# Binding the exposed strand of a HicB antitoxin

A histidine sits midway along an exposed β-strand of the target, a type II toxin-antitoxin system HicB family antitoxin from Pelistega suis. Acidic loops and a partly hydrophobic helix lie nearby.

Target sequence: MDILKYRGYEAKIRYSAEDEGLVGEILYINDVIHFFGKNHQEVLLAFHEAVDSYLALCEERGESPNRPFKGSFNIRISPELHKELIRKADHLNISLNQMIASALEQFISHGKH

Starting 75-residue minibinder: MSILERLREIFPDASPEEIVREFARELRRLPGGRGRPIVFKKDDIRVFGVSPELQEEAIRRAARRRARELRRRAQ

This is the structural model for those sequences.
């Protein structure tokens, strides 16, 4: 899988036989950013233009650009888990956010099964 | 009606990704429409460097293509 990288964005490209070229889309964000090129050189230039145009649009509208890997997201958990997490954070005298972040780091680092 | 509202009428069950793909597909077939960025953000679609007239033509082409696909599937 060919992953293009530019200004903190990543894109995946795929060949389209119907269009005889490469179709690209930005990865890991909620906004949809699409671009196209006939060959690798053209699609790379189109990728750069798409990112630049997206960022310019966000600036024009006074909106924050959607970025991959911003480190903030929403989850929904059971009331019982929520209560247990709050009680444990209080016991450890750390914020709920600090405790959850540490737990997730441990999970990723140790690969718990 | 906005571009997005028109496209949603053509593709009522499509995700934002699918809508953008179908619109881009038709833009690529028009002079000056190939390779232009398309962005879907906050329930709005922006096409860069493409005249409103070309965007309108792409929407009409998407509708015709969709209608042909639906007829084919009904057979």
């Amino acid at each position: 899988m060919d992953i293009l990288k530019y200004r903190g964005y990543e894109a995946k490209i795929r060949y389209s036989a119907e269009d005889e070229g490469l179709v690209g889309e930005i990865l890991y964000i909620n906004d949809v950013i699409h671009f196209f090129g006939k060959n690798h050189q053209e699609v790379l230039l189109a990728f750069h233009e798409a990112v630049d145009s997206y960022l310019a649009l966000c600036e024009e509208r006074g909106e924050s650009p959607n970025r991959p890997f911003k480190g903030s997201f929403n989850i929904r958990i059971s009331p019982e888990l929520h209560k247990e997490l709050i009680r444990k954070a209080d016991h450890l005298n750390i914020s709920l956010n600090q405790m959850i972040a540490s737990a997730l780091e441990q999970f990723i680092s140790h690969g718990k099964h | 009606m906005s571009i997005l509202e028109r496209l949603r009428e053509i593709f009522p069950d499509a995700s934002p990704e699918e809508i953008v793909r179908e619109f881009a597909r038709e833009l690529r077939r028009l002079p000056g429409g190939r390779g232009r960025p398309i962005v879907f953000k906050k329930d709005d679609i922006r096409v860069f460097g493409v005249s409103p007239e070309l965007q309108e033509e792409a929407i009409r082409r998407a509708a015709r293509r969709r209608a042909r696909e639906l007829r084919r599937r009904a057979q």

That histidine is H34. Binder residues 38 and 40 pair through their backbones with target H34 and V32, while the binder's second helix lies alongside. Each mutant changes the incumbent, the best binder so far. All structures and outcomes here are computed predictions, not laboratory measurements.

## The paired strands and their flanks

With E17D+P37G+R46P+R65E, the binder is predicted to bind far less strongly. No reliable pose emerges. In the incumbent, these positions meet target V32, E49/A50, L57/E60 and E18, respectively. Proline may disrupt the binder's second strand, and E65 would face a like charge, but neither can be singled out.

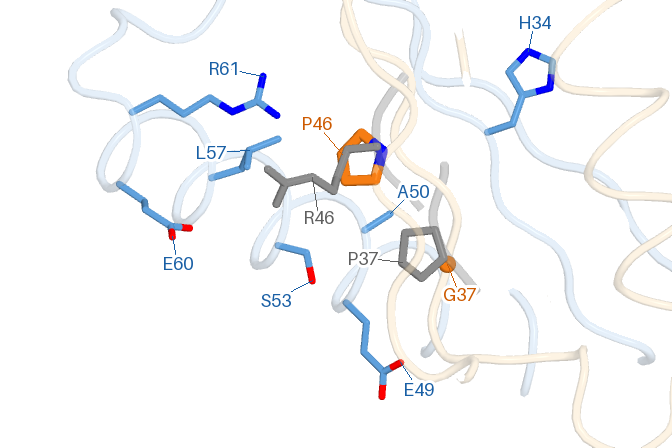
R46P and P37G near target E49, A50, L57 and E60, with old side chains gray, new ones orange and target residues blue. Only one of the repeated predictions is pictured each time, with dashes for its possible hydrogen bonds; the text follows the consensus of the predictions, so the two can differ.

P37K+R46T is a predicted regression from the incumbent. Binder K37 keeps proline's contacts and adds a salt bridge to target E49. T46 stays on target L57, trading a bridge to E60 for a hydrogen bond to R61. Elsewhere, contacts with target E25 and H34 are lost, perhaps offsetting these gains.

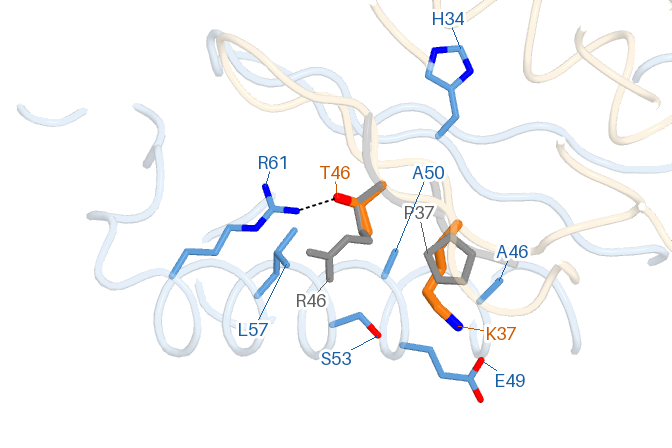
P37K and R46T beside target E49, A50, L57 and R61.

For E17S+R28Q+V39I+F40L, the prediction is an improvement, and this mutant becomes the incumbent. The larger I39 adds target S53 to valine's contacts with I33 and Y54, plausibly filling the space between strand and helix better. Binder L40 preserves the pairing with target V32, which S17 only grazes. Q28 stays on target F36 but releases H34 and D19, and binder R25 picks up the D19 salt bridge.

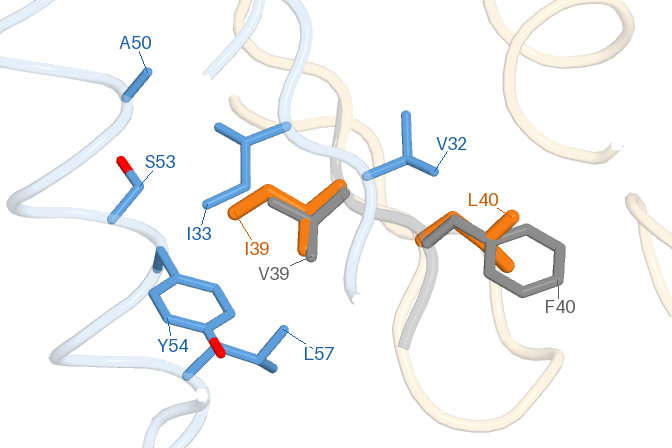
V39I and F40L among target V32, I33, S53 and Y54.

The expected effect of R25H+R36A+I38Q+R46H on affinity is severely detrimental. The complex cannot be placed with confidence. The replaced arginines had bridged to target E18/D19, E49 and E60, and neither alanine nor mostly neutral histidine supplies their charge. Glutamine may also support the pairing with target H34 less well than β-branched isoleucine.

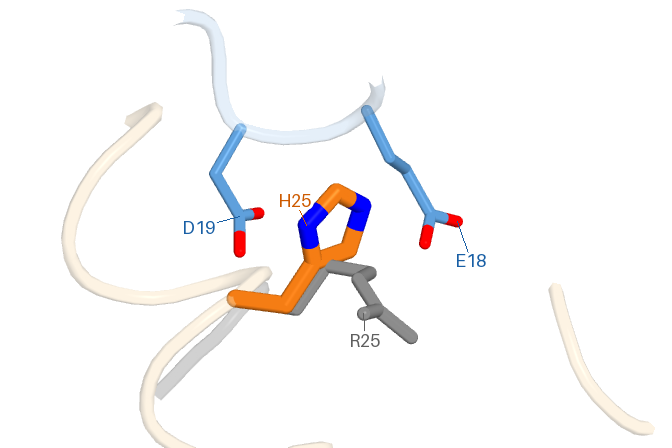
R25H beside target E18 and D19.

## The loops and charged rim

If the binder takes S17E+R34W+P37S+I39L, it is expected to bind much more weakly. Binder W34 spreads over target D19, G21 and F36 through K38, giving up the E42 salt bridge. S37 shifts from target E49 toward F35, L39 exchanges S53 for L57, and E17 returns to V32. Binder A24 also leaves target H34. Broader contact need not mean better fit.

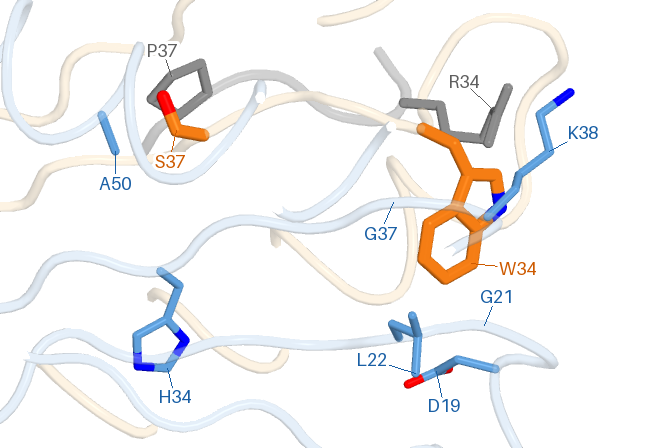
R34W and P37S near target D19, G21, K38 and A50.

K41N+K42D+D43P+R46I falls far behind the incumbent in the prediction. Binder K41 had lain along target C58 and E63, bridged to D31 and hydrogen-bonded to the S64 backbone; the shorter, neutral asparagine reaches only D31. D42 leaves target E63, P43 makes no lasting contact, and I46 keeps only L57. Stripping positive charge from this acidic edge is a likely cost.

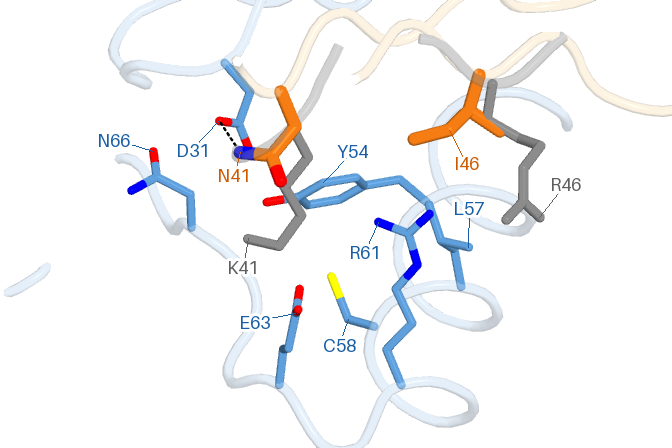
K41N and R46I with target D31, L57, C58 and E63.

R29E+R46E is a large predicted setback. Binder E46 turns repulsion from target R61 into a salt bridge, but loses the bridge to E60. E29 no longer pairs with target E18. Both changes bring negative charge toward acidic surfaces, which may outweigh the new pairing.

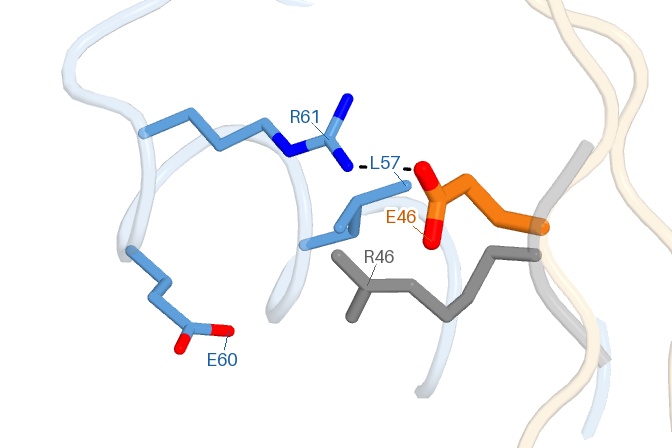
R46E beside target L57, E60 and R61.

## Around the histidine and along the target helix

A24I+L27I+I38V+D44E has a beneficial effect on computed affinity and is carried forward. Binder I24 reaches target F35 as well as H34, suggesting that alanine left room to fill. V38 keeps the backbone pairing, E44 keeps the bridge to target R61, and I27 stays off the interface. Binder S17 also gains a hydrogen bond to target H34.

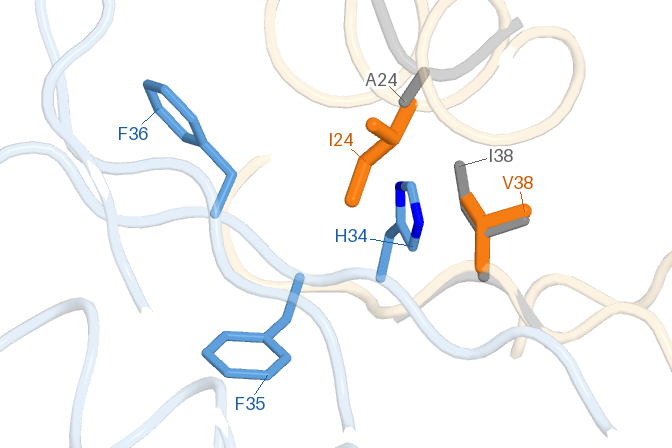
I38V and A24I near target H34, F35 and F36.

Given V47A+F48Q, the binder is predicted to bind more strongly, making this the incumbent. Binder position 47 has no stable target contact before or after. Q48 keeps target S53 but gives up phenylalanine's contact with L57. A polar side chain may suit this edge, though the contacts do not explain the gain.

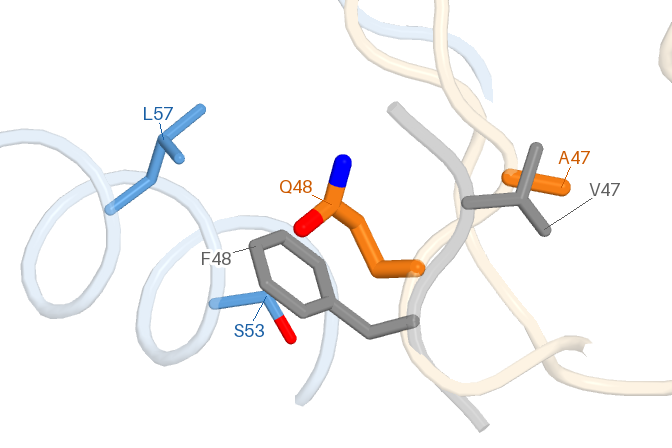
F48Q and V47A near target S53 and L57.

R34N+L40G+K42F+R46A is modelled as a steep regression. It yields no dependable pose. Binder R34 and K42 had bridged to target E42 and E63, while R46 merely sat near the like-charged R61. Glycine at 40 removes the side chain covering target V32 and may loosen the paired strand.

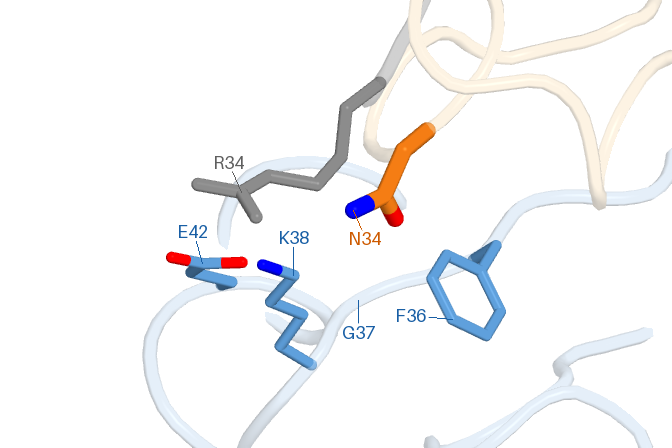
R34N near target F36, K38 and E42.

R21H+R34E is a roughly neutral change in the prediction, so the incumbent stays. Binder position 21 trades contact with target H34 for a hydrogen bond to D19. E34 loses both the bridge to target E42 and the unfavorable proximity to K38. That bridge appears dispensable, at least in this combination.

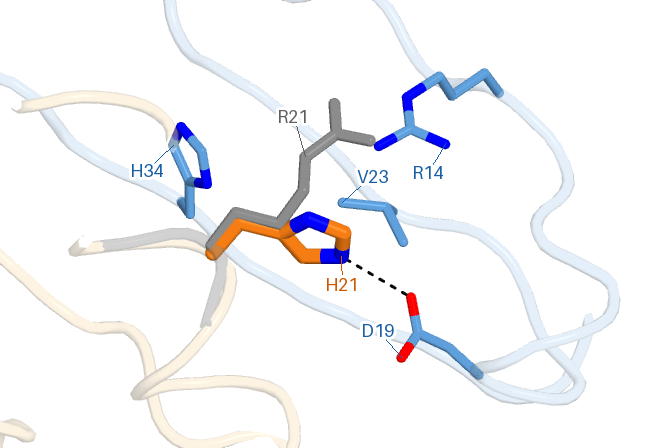
R21H among target R14, D19, V23 and H34.

## The side chains of the binder's first strand

The modelled effect of I39V+K42F on affinity is strongly detrimental. Binder V39 holds target I33 and Y54 but no longer reaches S53 or L57. F42 still touches target E63, yet the salt bridges to it from both binder 41 and 42 disappear. Poorer filling and lost charge pairing may both contribute.

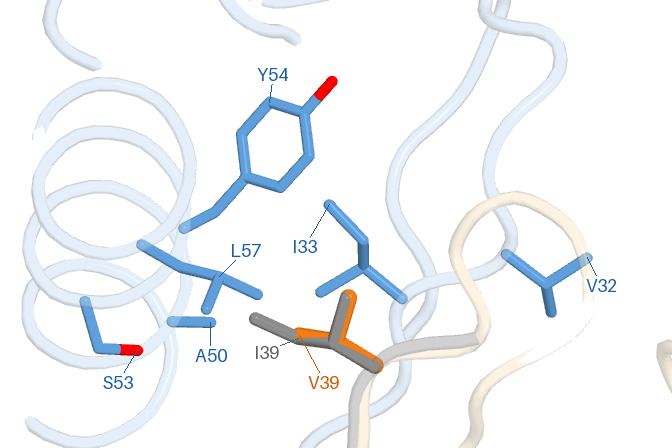
I39V among target I33, S53, Y54 and L57.

With P37D+I39E+L40D+K42R, binding is expected to be far weaker. No convincing pose is found. Carboxylates replace nonpolar groups that lay against target E49/A50, the I33/Y54/L57 patch and V32, where desolvating them would probably be costly. R42 at least keeps the charge that paired with target E63.

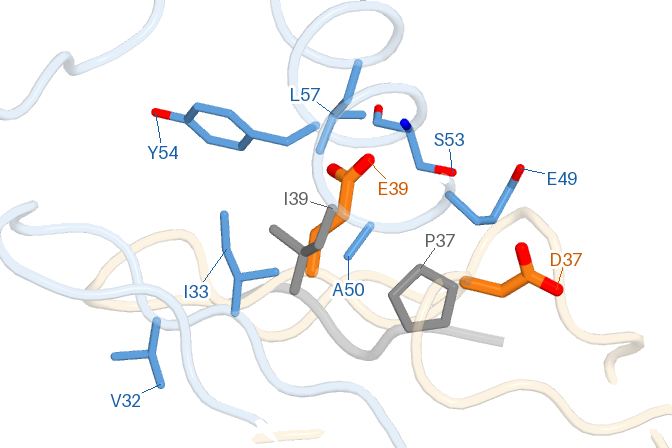
I39E and P37D laid onto the incumbent's pose, near target I33, E49, A50 and Y54.

V20E+L40F+K41R+R65E ranks far below the incumbent in predicted binding. Its placement is uncertain. E20 puts a charge where valine covered target V32 and H34, and E65 reverses the charge paired with target E18. R41 stays positive but may fit differently between target D31 and E63. The starting binder accommodated F40, making that a less obvious suspect.

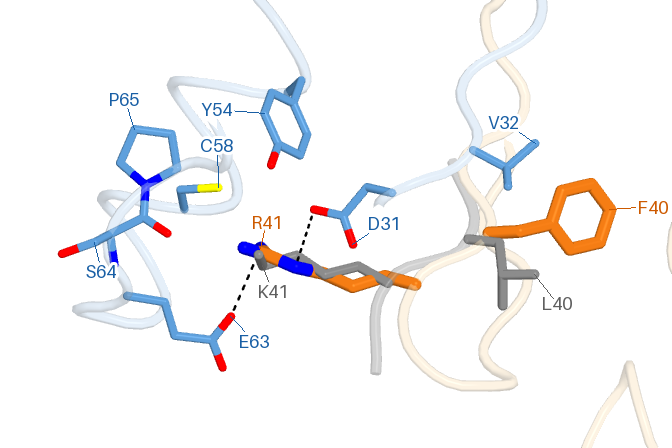
K41R and L40F near target D31, V32, C58 and E63.

## The helices facing the target strand and acidic loop

I24A+L40M amounts to a major computed setback. Binder A24 loses target F35 and only brushes H34. M40 keeps the backbone hydrogen bond to target V32 but no longer rests its side chain there. Together they thin the hydrophobic cover on the target strand, a plausible cause.

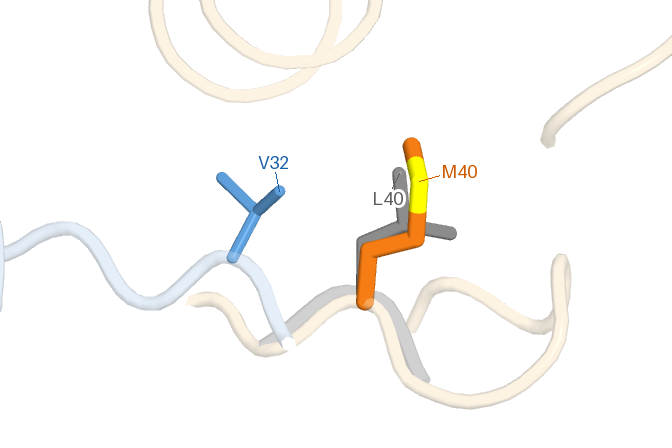
L40M beside target V32.

R25I+Q48N is expected to harm affinity greatly. Binder I25 touches target D19 and F36 but cannot replace arginine's salt bridges to E18 and D19, and binder R65 loses its E18 bridge too. The shorter N48 hardly reaches target S53 or L57. Nonpolar contact seems a poor substitute for charge at this loop, though N48 may share the blame.

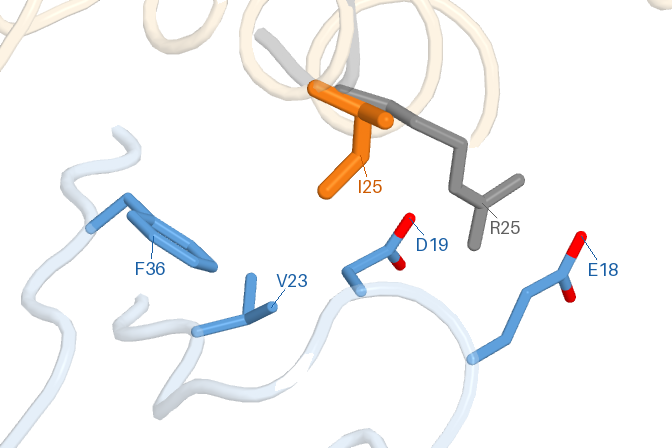
R25I near target E18, D19 and F36.

If changed by Q28N+R65F, the binder is predicted to bind less strongly. Binder N28 still meets target F36, but F65 gives up the E18 salt bridge and finds no replacement. Binder I39 also slips away from target S53. The lost bridge is a plausible, unisolated cause.

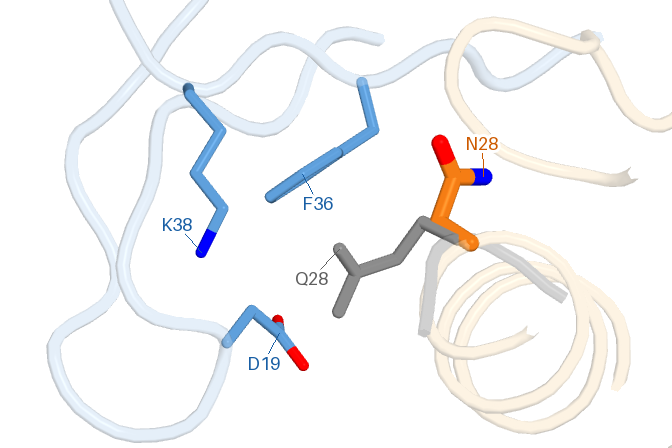
Q28N near target D19, F36 and K38.

## What the site asks of a binder

The best design combines E17S+R28Q+V39I+F40L, A24I+L27I+I38V+D44E and V47A+F48Q. It is predicted to bind far better than the start, with a confidently modelled interface.

Final sequence: MSILERLREIFPDASPSEIVREFIREIQRLPGGRGRPVILKKDEIRAQGVSPELQEEAIRRAARRRARELRRRAQ

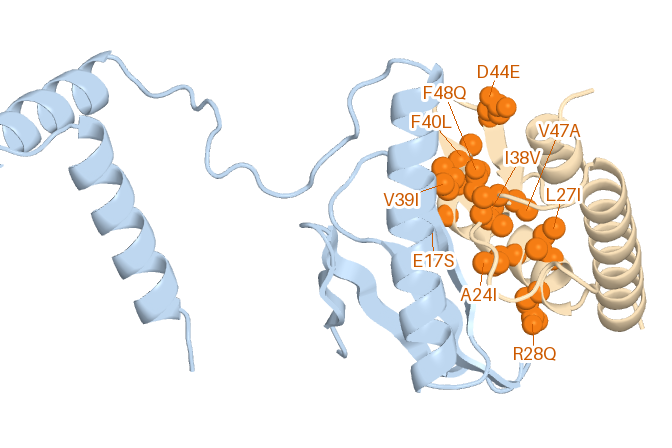
The final complex, with the target pale blue, the binder pale orange and side chains that differ from the start as orange spheres.

Because changes always came in groups, individual preferences remain inferences. The predictions favor a binder strand whose residues 38 and 40 pair with target H34 and V32, surrounded by well-fitted nonpolar side chains. These are binder I39 against target I33, S53, Y54 and L57; L40 and V20 over target V32; I24 on target H34 and F35; and P37 on target E49 and A50.

Around that core, they favor positive charge from binder R25 and R65 toward the target's E18/D19 loop, and from binder K41 and K42 toward target D31 and E63. An acid at binder 44 meets target R61, and glutamines at binder 28 and 48 suit the edges. Every mutant replacing binder R46 fares worse, although its final contacts do not show why.

The predictions disfavor acids in the hydrophobic core, smaller side chains at binder 24, 39 or 40, and removing the positive charges that face those acidic loops.